Reading a binder against a SWIM-type domain-containing protein from Macrococcus

Target, SWIM-type domain-containing protein (possibly one domain of it): MNWRSYFKPIILERGKMYCEDDLVEVTYIDKTSINTIVYGTEDYEVEIENIDTDDMTMICDCPYALNDNYCKHIAASMMVFEELEGTVQKTNKKKQNKN
Starting binder, a nanobody numbered sequentially along its chain: QVQLVESGGGSVQAGGSLRLSCAASGSTFGILIMGWYRQAPGKQRELVAAILSSGRTYYADFVKGRFTISRDNAKNTVYLQMNSLKPEDTAVYYCKAWKRSSVIPGRLEPYWGQGTQVTVSS

Co-folded model of the target and the binder:
């Protein structure tokens, strides 16, 4: 599924900037879902579920999204999901953060 | 098809309180967000508050802690407790539901109620 097609190009660019600035905190992630807190002037929470299926949902509590738009916070969260969950199944490989 | 029915509007003096309710019926599976907008005469409809099925909330800045949104997921009902009401809060209040689209993955379809009048007198 080409999720980028939901977003205006400028919104995708703004979402990328949030990712580059480390403003996206992942609060939950699995093979098909991601929840985040996206930091800015105001902090907003994103929930994306059932990615790459006909049942996919993308929600954010920011006013732009609540007014029926695809916001930069959702775009940033999808970009983080792509980076973290691309080809690796979570049940077969745990993240190694202890040494 | 989702039907939204608001109730609890009315007239109150400044400083008073009202509690709005909105019940969703019909094809309610897939409603992810419920919330409230308001529209005063001659103004555009504006977002007041929203609540996600997870319980997370949004409030517009003009609320300033005076309103509280809540929902009962089992009843598909959202509530807006409005305290410390001001004449500026006079408006028609509309319930909105954001439902998962059955046609376009990732799209939310908006559903609106008919509105309930809130009048706050000086």
């Amino acid at each position: 599924m080409n999720w980028r097609s939901y977003f205006k190009p400028i919104i995708l660019e703004r979402g990328k900037m949030y990712c580059e600035d480390d403003l996206v905190e992942v609060t939950y992630i699995d093979k098909t879902s991601i929840n985040t807190i996206v930091y800015g002037t105001e902090d907003y929470e994103v929930e994306i579920e059932n990615i790459d299926t006909d049942d996919m949902t993308m929600i954010c509590d920011c006013p732009y999204a609540l007014n029926d738009n695809y916001c930069k916070h959702i775009a940033a969260s999808m970009m983080v999901f792509e980076e973290l969950e691309g080809t690796v199944q979570k049940t077969n490989k745990k993240k190694q953060n202890k040494n | 098809q989702v039907q939204l029915v608001e109730s609890g509007g009315g007239s109150v003096q400044a400083g008073g309180s009202l509690r709005l309710s909105c019940a969703a019926s019909g094809s309610t599976f897939g409603i992810l967000i419920m919330g409230w907008y308001r529209q005063a005469p001659g103004k555009q409809r504006e977002l007041v508050a929203a609540i996600l099925s997870s319980g997370r909330t949004y409030y517009a800045d003009f609320v300033k802690g005076r309103f509280t949104i809540s929902r009962d997921n089992a009843k598909n009902t959202v509530y807006l407790q409005m305290n410390s009401l001001k004449p500026e809060d006079t408006a028609v209040y509309y319930c909105k539901a954001w439902k998962r689209s059955s046609v376009i993955p990732g799209r939310l379809e908006p559903y609106w109620g008919q509105g309930t009048q809130v009048t706050v007198s000086s």

Every structure and every effect described here is computed by a model; none has been measured in an experiment.

1. Problem: Take two substitutions in CDR2, R56T and Y58F. In the starting design, R56 packs on the target's E45 and forms salt bridges with E45 and E47, while Y58 packs on P63 and L66. Tell me whether this pair affects how the binder binds the target.
Solution: It seems to: binding is predicted to weaken greatly, so the starting design remains the current lead. The model does not settle on a dependable placement for either new side chain, so there are no new contacts to read. Threonine gives up arginine's charge and phenylalanine gives up tyrosine's hydroxyl, but the pair cannot tell us which loss matters, or whether both do.

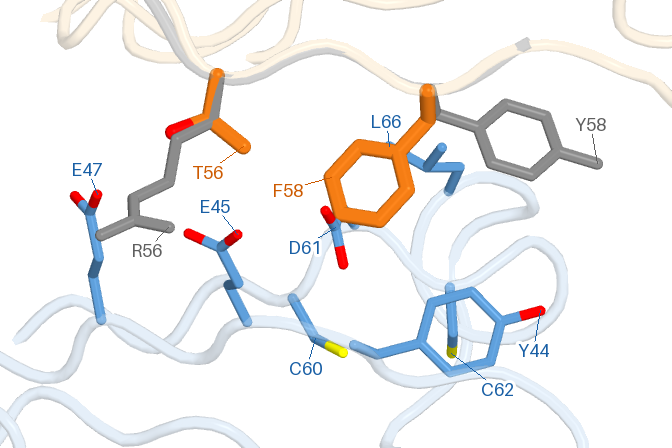
R56T and Y58F laid onto the earlier design's pose, near target residues E45, E47, D61 and L66, with the old side chains in gray, the new ones in orange and the target's residues in blue. Each close-up shows one of several predicted models, with close polar atoms joined by dashes; the text counts only contacts that most of the models share.

2. Problem: Now L32D in CDR1 comes together with R100K and R107Y in CDR3. In the current lead, L32 packs on the target's T57, R100 packs on D55 and T57, and R107 only grazes Y6 and Y70. Should this combination be avoided?
Solution: Yes, binding is predicted to drop, and the current lead stays. D32 now packs on I59, K100 keeps T57 but loses D55, and Y107 grazes only Y70. Elsewhere, W98 gains a hydrogen bond to D68 and the backbone of G106 gains one to Y70, while L108 loses its packing on I59. One plausible contributor is the charged aspartate, a poor partner for a greasy isoleucine, though three substitutions arrive together and none can be singled out.

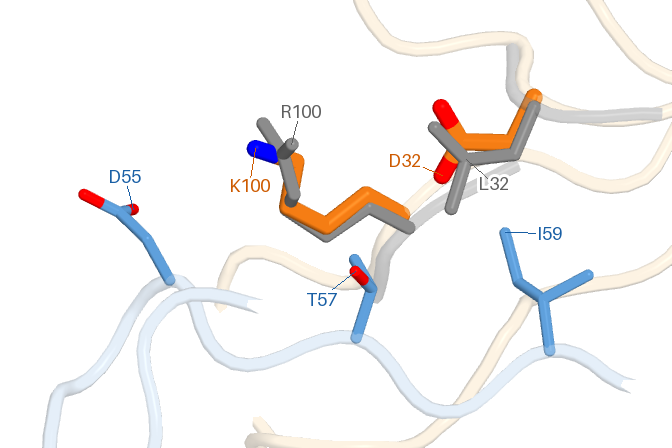
L32D and R100K beside target residues D55, T57 and I59.

3. Problem: The next variant combines L32T in CDR1, Y58V in CDR2 and R107F in CDR3. In the current lead, L32 packs on the target's T57, Y58 packs on P63 and L66, and R107 makes only slight contact with Y6 and Y70. Does the trio make this binder a weaker binder of the target?
Solution: Yes, weaker, by the model's prediction, and the current lead is unchanged. T32 packs on I59, V58 packs on D61 and L66 but no longer on P63, and F107 makes slight contact with Y70 alone. W98 gains a hydrogen bond to D68, but the neighbors suffer: L47 loses P63 and L66, and A50 loses L66. Valine is much smaller than tyrosine, so it may fill this greasy patch less well, although the other two substitutions could share the blame.

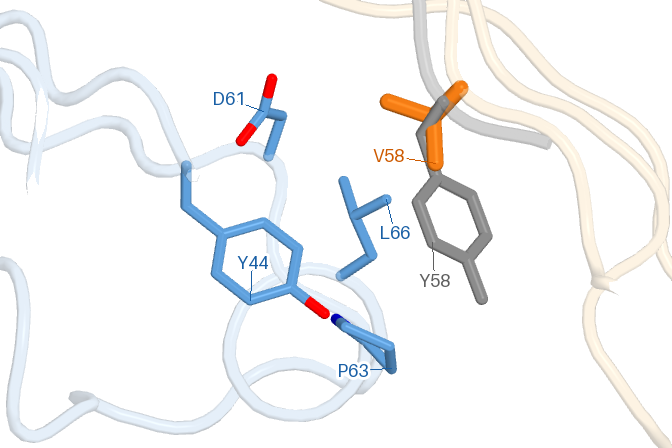
Y58V beside target residues Y44, D61, P63 and L66.

4. Problem: Consider a single substitution in CDR3, G106Y. In the current lead, G106 has no side chain to offer, but its backbone hydrogen-bonds with the backbone of the target's M56. If G106Y were adopted, would it be worth keeping for binding purposes?
Solution: No, binding is predicted to decline sharply with it, and the current lead stands. What is instructive is that the new residue touches a great deal: Y106 packs on M1, W3, Y6, M56, M58 and Y70, and its backbone now pairs with M58 instead of M56. P105 packs on Y6, though its backbone hydrogen bond moves from Y6 to Y70, and R107 gains a hydrogen bond to the backbone of D68. Meanwhile L32 loses T57 and L47 loses P63. Perhaps so large a side chain displaces the loop, at a cost the added contacts do not repay.

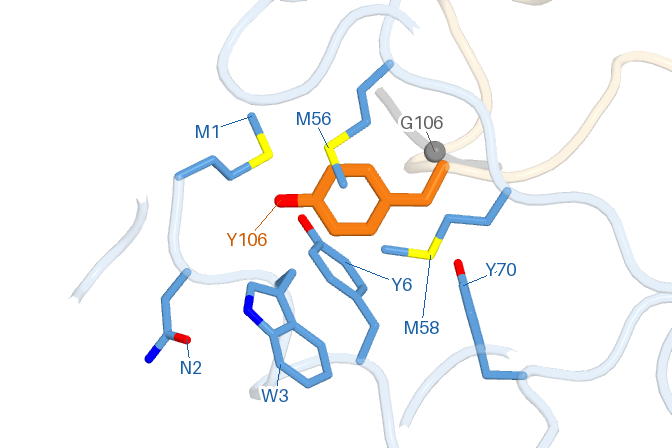
G106Y beside target residues W3, Y6, M56, M58 and Y70.

5. Problem: Two substitutions come together, L52Y in CDR2 and W98V in CDR3. In the current lead, L52 packs on the target's I59, while W98 packs on L66 and its side chain hydrogen-bonds to that residue's backbone. Predict the consequence for target engagement.
Solution: Probably much weaker engagement, so the current lead is kept. Neither Y52 nor V98 gets a placement the model trusts, and we have no new contacts to compare. Tyrosine is bulkier than leucine and may not fit at position 52, but the swap at 98 happens at the same time, so that remains a suspicion.

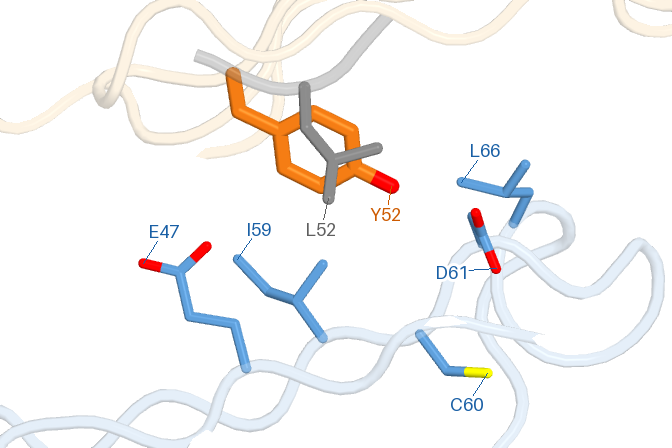
L52Y beside target residues E47, I59, C60, D61 and L66.

6. Problem: This variant carries I33L in CDR1 with P105L and R107W in CDR3. In the current lead, I33 packs on the target's I59 and L66. P105 packs on M1, D54 and M56 and makes a hydrogen bond to Y6 through its own backbone. R107 has only light contact with Y6 and Y70. Say whether the trio raises binding.
Solution: It doesn't; it is predicted to lower it by a wide margin, and the current lead carries on. All three new side chains lack a reliable modelled position. Proline is unusually rigid, and replacing it with leucine may loosen the loop, but this variant alone cannot separate that from the other two changes.

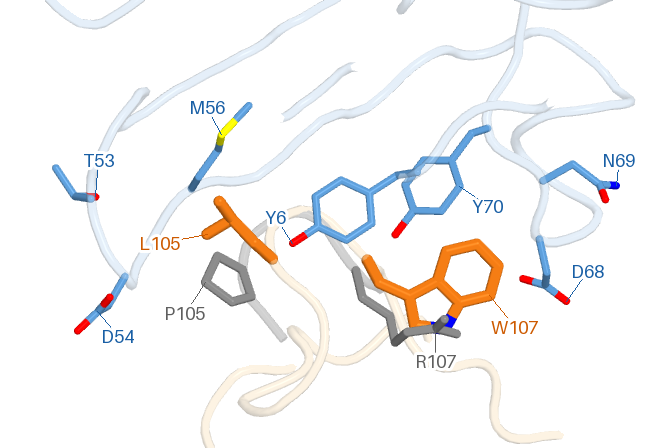
P105L and R107W beside target residues Y6, D54, M56, D68 and Y70.

7. Problem: Here T28I in CDR1 joins R100K and R107F in CDR3. In the current lead, T28 has no steady contact with the target, R100 packs on D55 and T57, and R107 brushes Y6 and Y70. Tell me whether these three affect how the binder binds the target.
Solution: They seem to: binding is predicted to improve. This variant becomes the current lead, with I28, K100 and F107 all carried forward. K100 still packs on D55 and T57, and now forms a salt bridge with D55 and a hydrogen bond to its backbone. I28 still has no steady contact, and F107 brushes only Y70. The backbone of G106 gains a hydrogen bond to Y70, while Y37 loses its bond to N67 and W98 its bond to the backbone of L66. Lysine's positive charge suits acidic D55, a likely but unproven source of the gain.

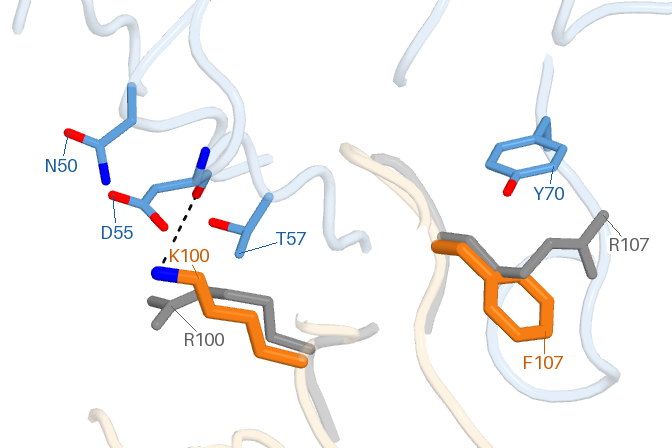
R100K and R107F beside target residues N50, D55, T57 and Y70.

8. Problem: P105L now stands alone, in CDR3. In the current lead, P105 packs on the target's M1 and D54, and its backbone hydrogen-bonds to Y6. Should this substitution be avoided?
Solution: Yes, binding is predicted to drop heavily, and P105 stays in the current lead. L105 has no trustworthy modelled placement, so the replacement contacts are unknown. With nothing else changed, the predicted loss belongs to this substitution. A plausible reason is that leucine lacks proline's rigidity and leaves the loop less well held.

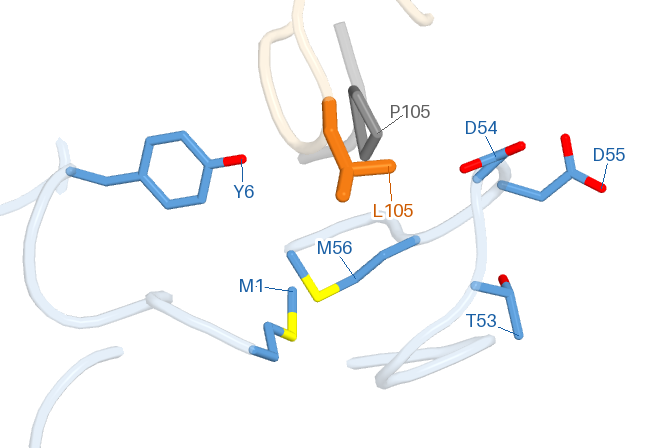
P105L beside target residues M1, Y6, D54, D55 and M56.

9. Problem: In CDR2, consider R56Y. In the current lead, R56 packs on the target's E45, hydrogen-bonds to its backbone, and forms salt bridges with E45, E47 and D61. Does giving all that up make this binder a weaker binder of the target?
Solution: No, a stronger one, the model predicts, and Y56 enters the current lead. Y56 packs on E45 and makes none of the old polar contacts. The gains appear elsewhere: L32 now also packs on I59, Y37 hydrogen-bonds to N67, and W98 does so to the backbone of L66. Perhaps an uncharged side chain lets the rest of the interface settle better, but the contacts at position 56 itself do not explain the improvement.

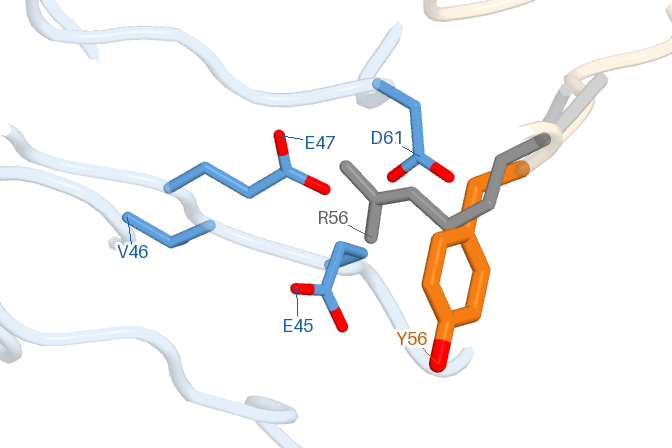
R56Y beside target residues E45, V46, E47 and D61.

10. Problem: L32I, in CDR1, swaps one greasy side chain for another of the same size. In the current lead, L32 packs on the target's T57 and I59. If L32I were adopted, would it be worth keeping for binding purposes?
Solution: No, binding is predicted to decline steeply with it, so L32 is retained. Yet I32 packs on the same two residues, T57 and I59, and the contacts offer no explanation. Isoleucine branches closer to the backbone than leucine does, so a difference in shape may be at work.

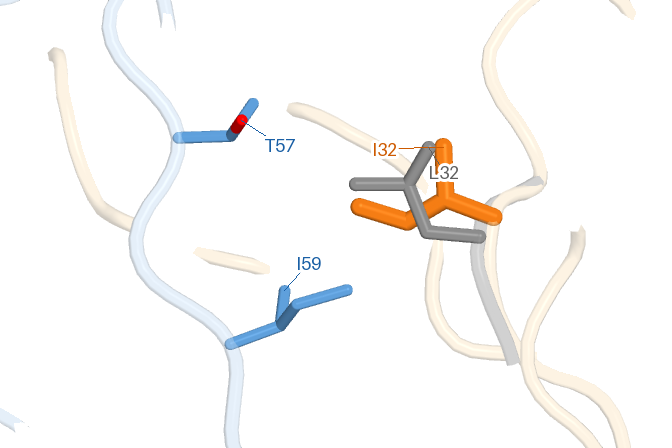
L32I beside target residues T57 and I59.

11. Problem: Three neighbors in CDR3 change at once: G106L, F107G and L108K. In the current lead, G106 pairs backbone to backbone with the target's M56 and uses its backbone to hydrogen-bond to Y70. F107 skims Y70, and L108 packs on I59. Predict the consequence for target engagement.
Solution: Probably far weaker engagement, and the current lead is left as it was. None of the three new residues has a modelled position firm enough to interpret. Putting a charged lysine where leucine met I59 looks unfavorable, but with the whole stretch altered, the loss cannot be assigned.

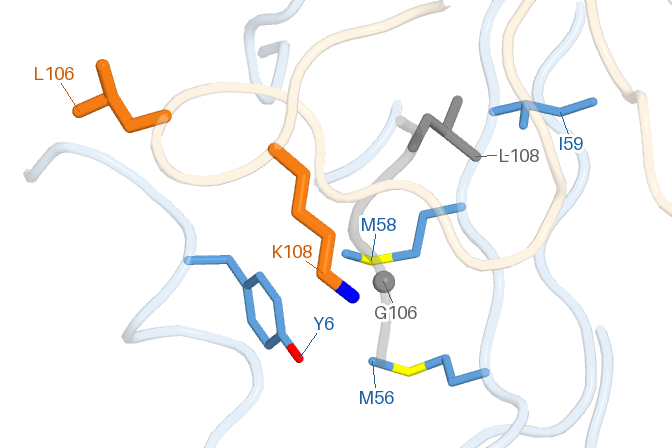
G106L and L108K laid onto the earlier design's pose, near target residues Y6, M56, M58 and I59.

12. Problem: Y56Q and Y58H in CDR2 are combined with K96Y in CDR3. In the current lead, Y56 packs on the target's E45, and Y58 packs on Y44, D61, P63 and L66. K96 forms a salt bridge with D68, and its side chain hydrogen-bonds to the backbone of L66. Say whether this variant raises binding.
Solution: It doesn't; binding is predicted to fall a long way, and the current lead holds. No new contacts can be read, since the model is unsure where Q56, H58 and Y96 sit. Tyrosine cannot replace lysine's positive charge opposite D68, which may be part of the trouble, but the CDR2 changes may matter too.

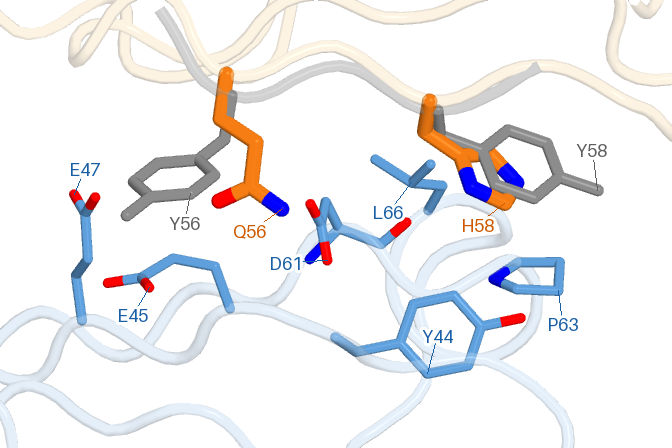
Y56Q and Y58H laid onto the earlier design's pose, near target residues Y44, E45, D61, P63 and L66.

13. Problem: T57S in CDR2 is paired with P105Y in CDR3. In the current lead, the binder's T57 has only a faint contact with the target's D61, while P105 packs on D54 and hydrogen-bonds to Y6 through its backbone. Tell me whether the pair affects how the binder binds the target.
Solution: It seems to: binding is predicted to weaken severely, so neither substitution is carried forward. On paper the contacts look intact. S57 keeps its faint contact with D61, Y105 packs on M1 and D54 and retains the backbone bond to Y6, and L52 gains packing on E47. The contacts therefore don't account for the loss; the missing rigidity of proline is a possible cause, not one this pair can prove.

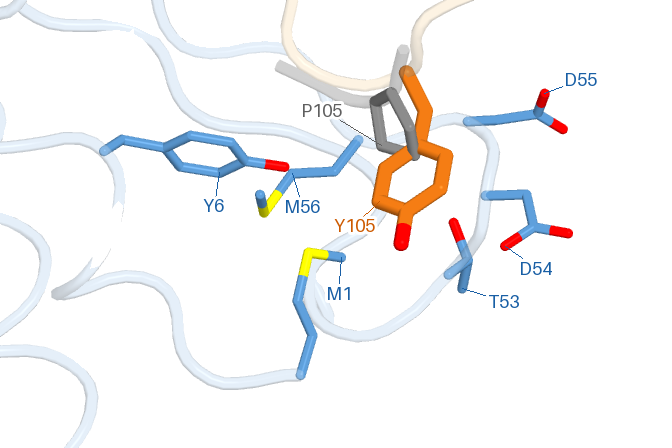
P105Y beside target residues M1, Y6, D54, D55 and M56.

14. Problem: F107V shortens a side chain in CDR3. In the current lead, F107 has just a marginal contact with the target's Y70. Should this substitution be avoided?
Solution: Not necessarily; it is predicted to be about neutral, and the current lead keeps F107. V107 has marginal contacts with Y6 and Y70. A side chain that leans so little on the target can probably change size without much consequence.

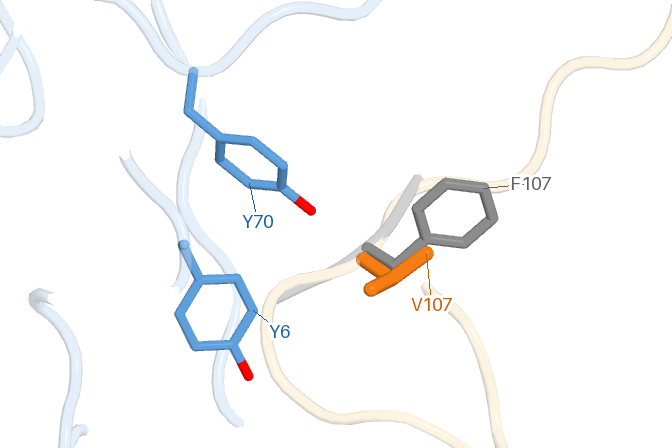
F107V beside target residues Y6 and Y70.

15. Problem: Y58V in CDR2 is joined by G106M and F107W in CDR3. In the current lead, Y58 packs on the target's Y44, D61, P63 and L66. G106 uses its backbone to bond with the backbone of M56 and with Y70, and F107 is only marginally in contact with Y70. Does the trio make this binder a weaker binder of the target?
Solution: Yes, much weaker, according to the prediction, and the current lead is unaltered. V58 packs on D61 alone. M106 packs on W3, Y6, M56 and M58, but both backbone hydrogen bonds are gone. W107 packs on D68 and Y70, and P110 picks up D68. Y37 loses its bond to N67, L47 loses P63, and A50 loses L66. The small valine may leave the patch around L66 underfilled, though the bulk added at 106 is an equally reasonable suspect.

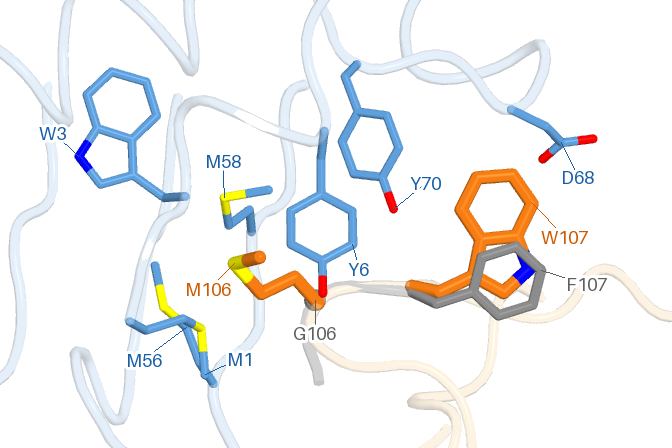
G106M and F107W beside target residues W3, Y6, M56, M58, D68 and Y70.

16. Problem: F107R puts a long, charged side chain at a CDR3 position where, in the current lead, F107 has minimal contact with the target's Y70. If it were adopted, would it be worth keeping for binding purposes?
Solution: Not especially; binding is predicted to barely change, and F107 stays. R107 also has minimal contact with Y70, while the backbone of G106 loses its hydrogen bond to that same residue. The side chain at 107 probably sits too lightly on the target for its charge to count for much.

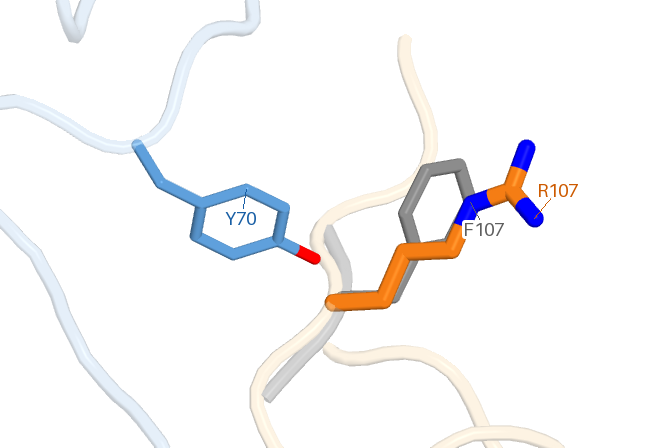
F107R beside target residue Y70.

17. Problem: L52F places an aromatic ring in CDR2. In the current lead, L52 packs on the target's I59 and D61. Predict the consequence for target engagement.
Solution: Probably much weaker engagement, leaving L52 in the current lead. F52 packs on I59, C60 and D61, and Y56 gains both packing and a hydrogen bond with D61, but L32 loses I59. Counting contacts would mislead us here. The larger ring may crowd a space that leucine fits, disturbing its surroundings.

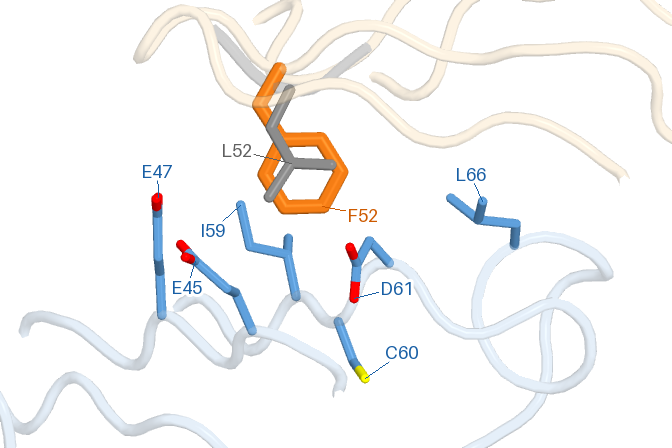
L52F beside target residues E47, I59, C60, D61 and L66.

18. Problem: K96H and K100Y alter two lysines in CDR3. In the current lead, K96 forms a salt bridge with the target's D68 and its side chain hydrogen-bonds to the backbone of L66. K100 packs on D55 and T57 and forms a salt bridge with D55. Say whether the pair raises binding.
Solution: It doesn't; it is predicted to lower it drastically, and both lysines remain in the current lead. The model gives no dependable position for H96 or Y100. Histidine is mostly uncharged at neutral pH and tyrosine is neutral, so two acidic target residues probably lose their positive partners. Which loss weighs more is unknown.

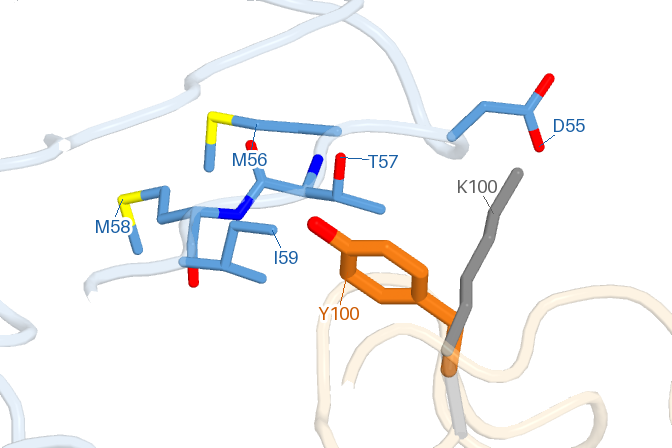
K100Y laid onto the earlier design's pose, near target residues D55, M56, T57 and I59.

19. Problem: Y56S in CDR2 is combined with W98M in CDR3. In the current lead, Y56 packs on the target's E45, while W98 packs on L66 and its side chain hydrogen-bonds to that residue's backbone. Tell me whether the pair affects how the binder binds the target.
Solution: It seems to: binding is predicted to improve, and S56 and M98 both enter the lead. S56 hydrogen-bonds to D61, M98 touches A65, L66 and D68 only weakly, and Y37 loses its bond to N67. A small polar serine suits acidic D61, but the contacts as a whole do not explain the gain, and the two substitutions cannot be credited separately.

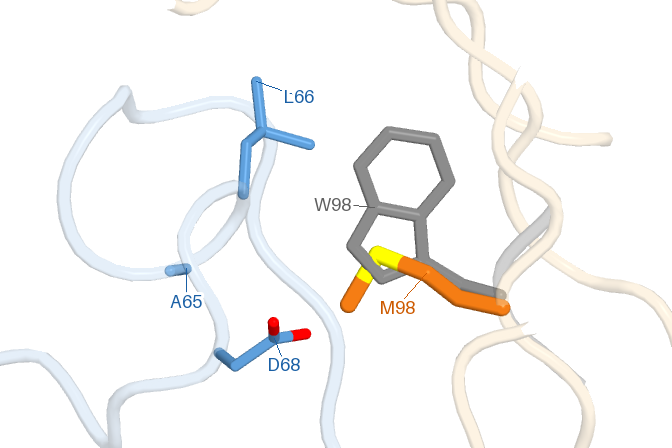
W98M beside target residues A65, L66 and D68.

That last variant is the best design overall, predicted to bind far better than the start. It differs from the start by T28I, R56S, W98M, R100K and R107F.

Final design: QVQLVESGGGSVQAGGSLRLSCAASGSIFGILIMGWYRQAPGKQRELVAAILSSGSTYYADFVKGRFTISRDNAKNTVYLQMNSLKPEDTAVYYCKAMKKSSVIPGFLEPYWGQGTQVTVSS

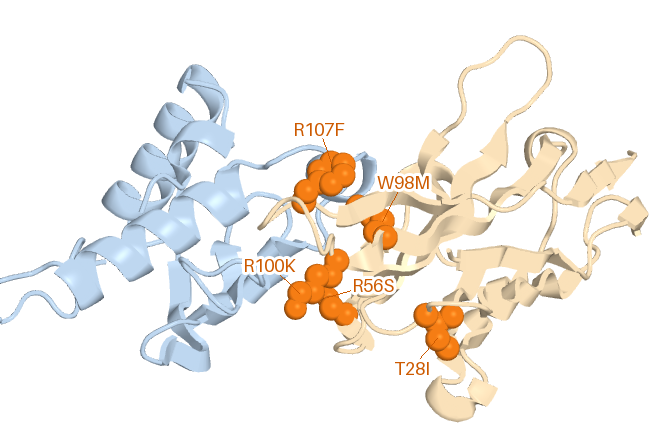
The whole final complex, with the target in pale blue, the binder in pale orange, and the side chains that differ from the start shown as orange spheres.

What, then, does this target want from a binder? The predictions favor a greasy center ringed by well-placed charges. L32, I33, L47, A50, L52, Y58 and L108 together cover T57, I59, P63 and L66 on the target. Leucine is the safest choice at 32 and 52: isoleucine at 32 and phenylalanine at 52 are each predicted to be costly on their own. At 58, keep the tyrosine; every variant that replaces it is predicted to do worse, though always with other changes present.

At the edges, the predictions favor lysine at 96, facing D68, and at 100, facing D55. Both variants that remove K96 are predicted to fare far worse, again in company. Lysine at 100 appears in a losing combination as well as a winning one, so its benefit depends on what surrounds it.

In CDR3, keep P105, whose replacement by leucine alone is predicted to be very damaging, and G106, whose backbone meets M56 and Y70. Tyrosine at 106 is predicted to hurt badly even while adding contacts. Position 107 is forgiving: in the improved design, phenylalanine, valine and arginine are predicted to perform about alike.

Position 56 doesn't need its original charge. Tyrosine there is predicted to help, and serine, arriving with methionine at 98, accompanies a further gain; threonine and glutamine appear only in losing combinations. Avoid, above all, judging a substitution by how much it touches. In these predictions, several variants gain contacts and still lose binding.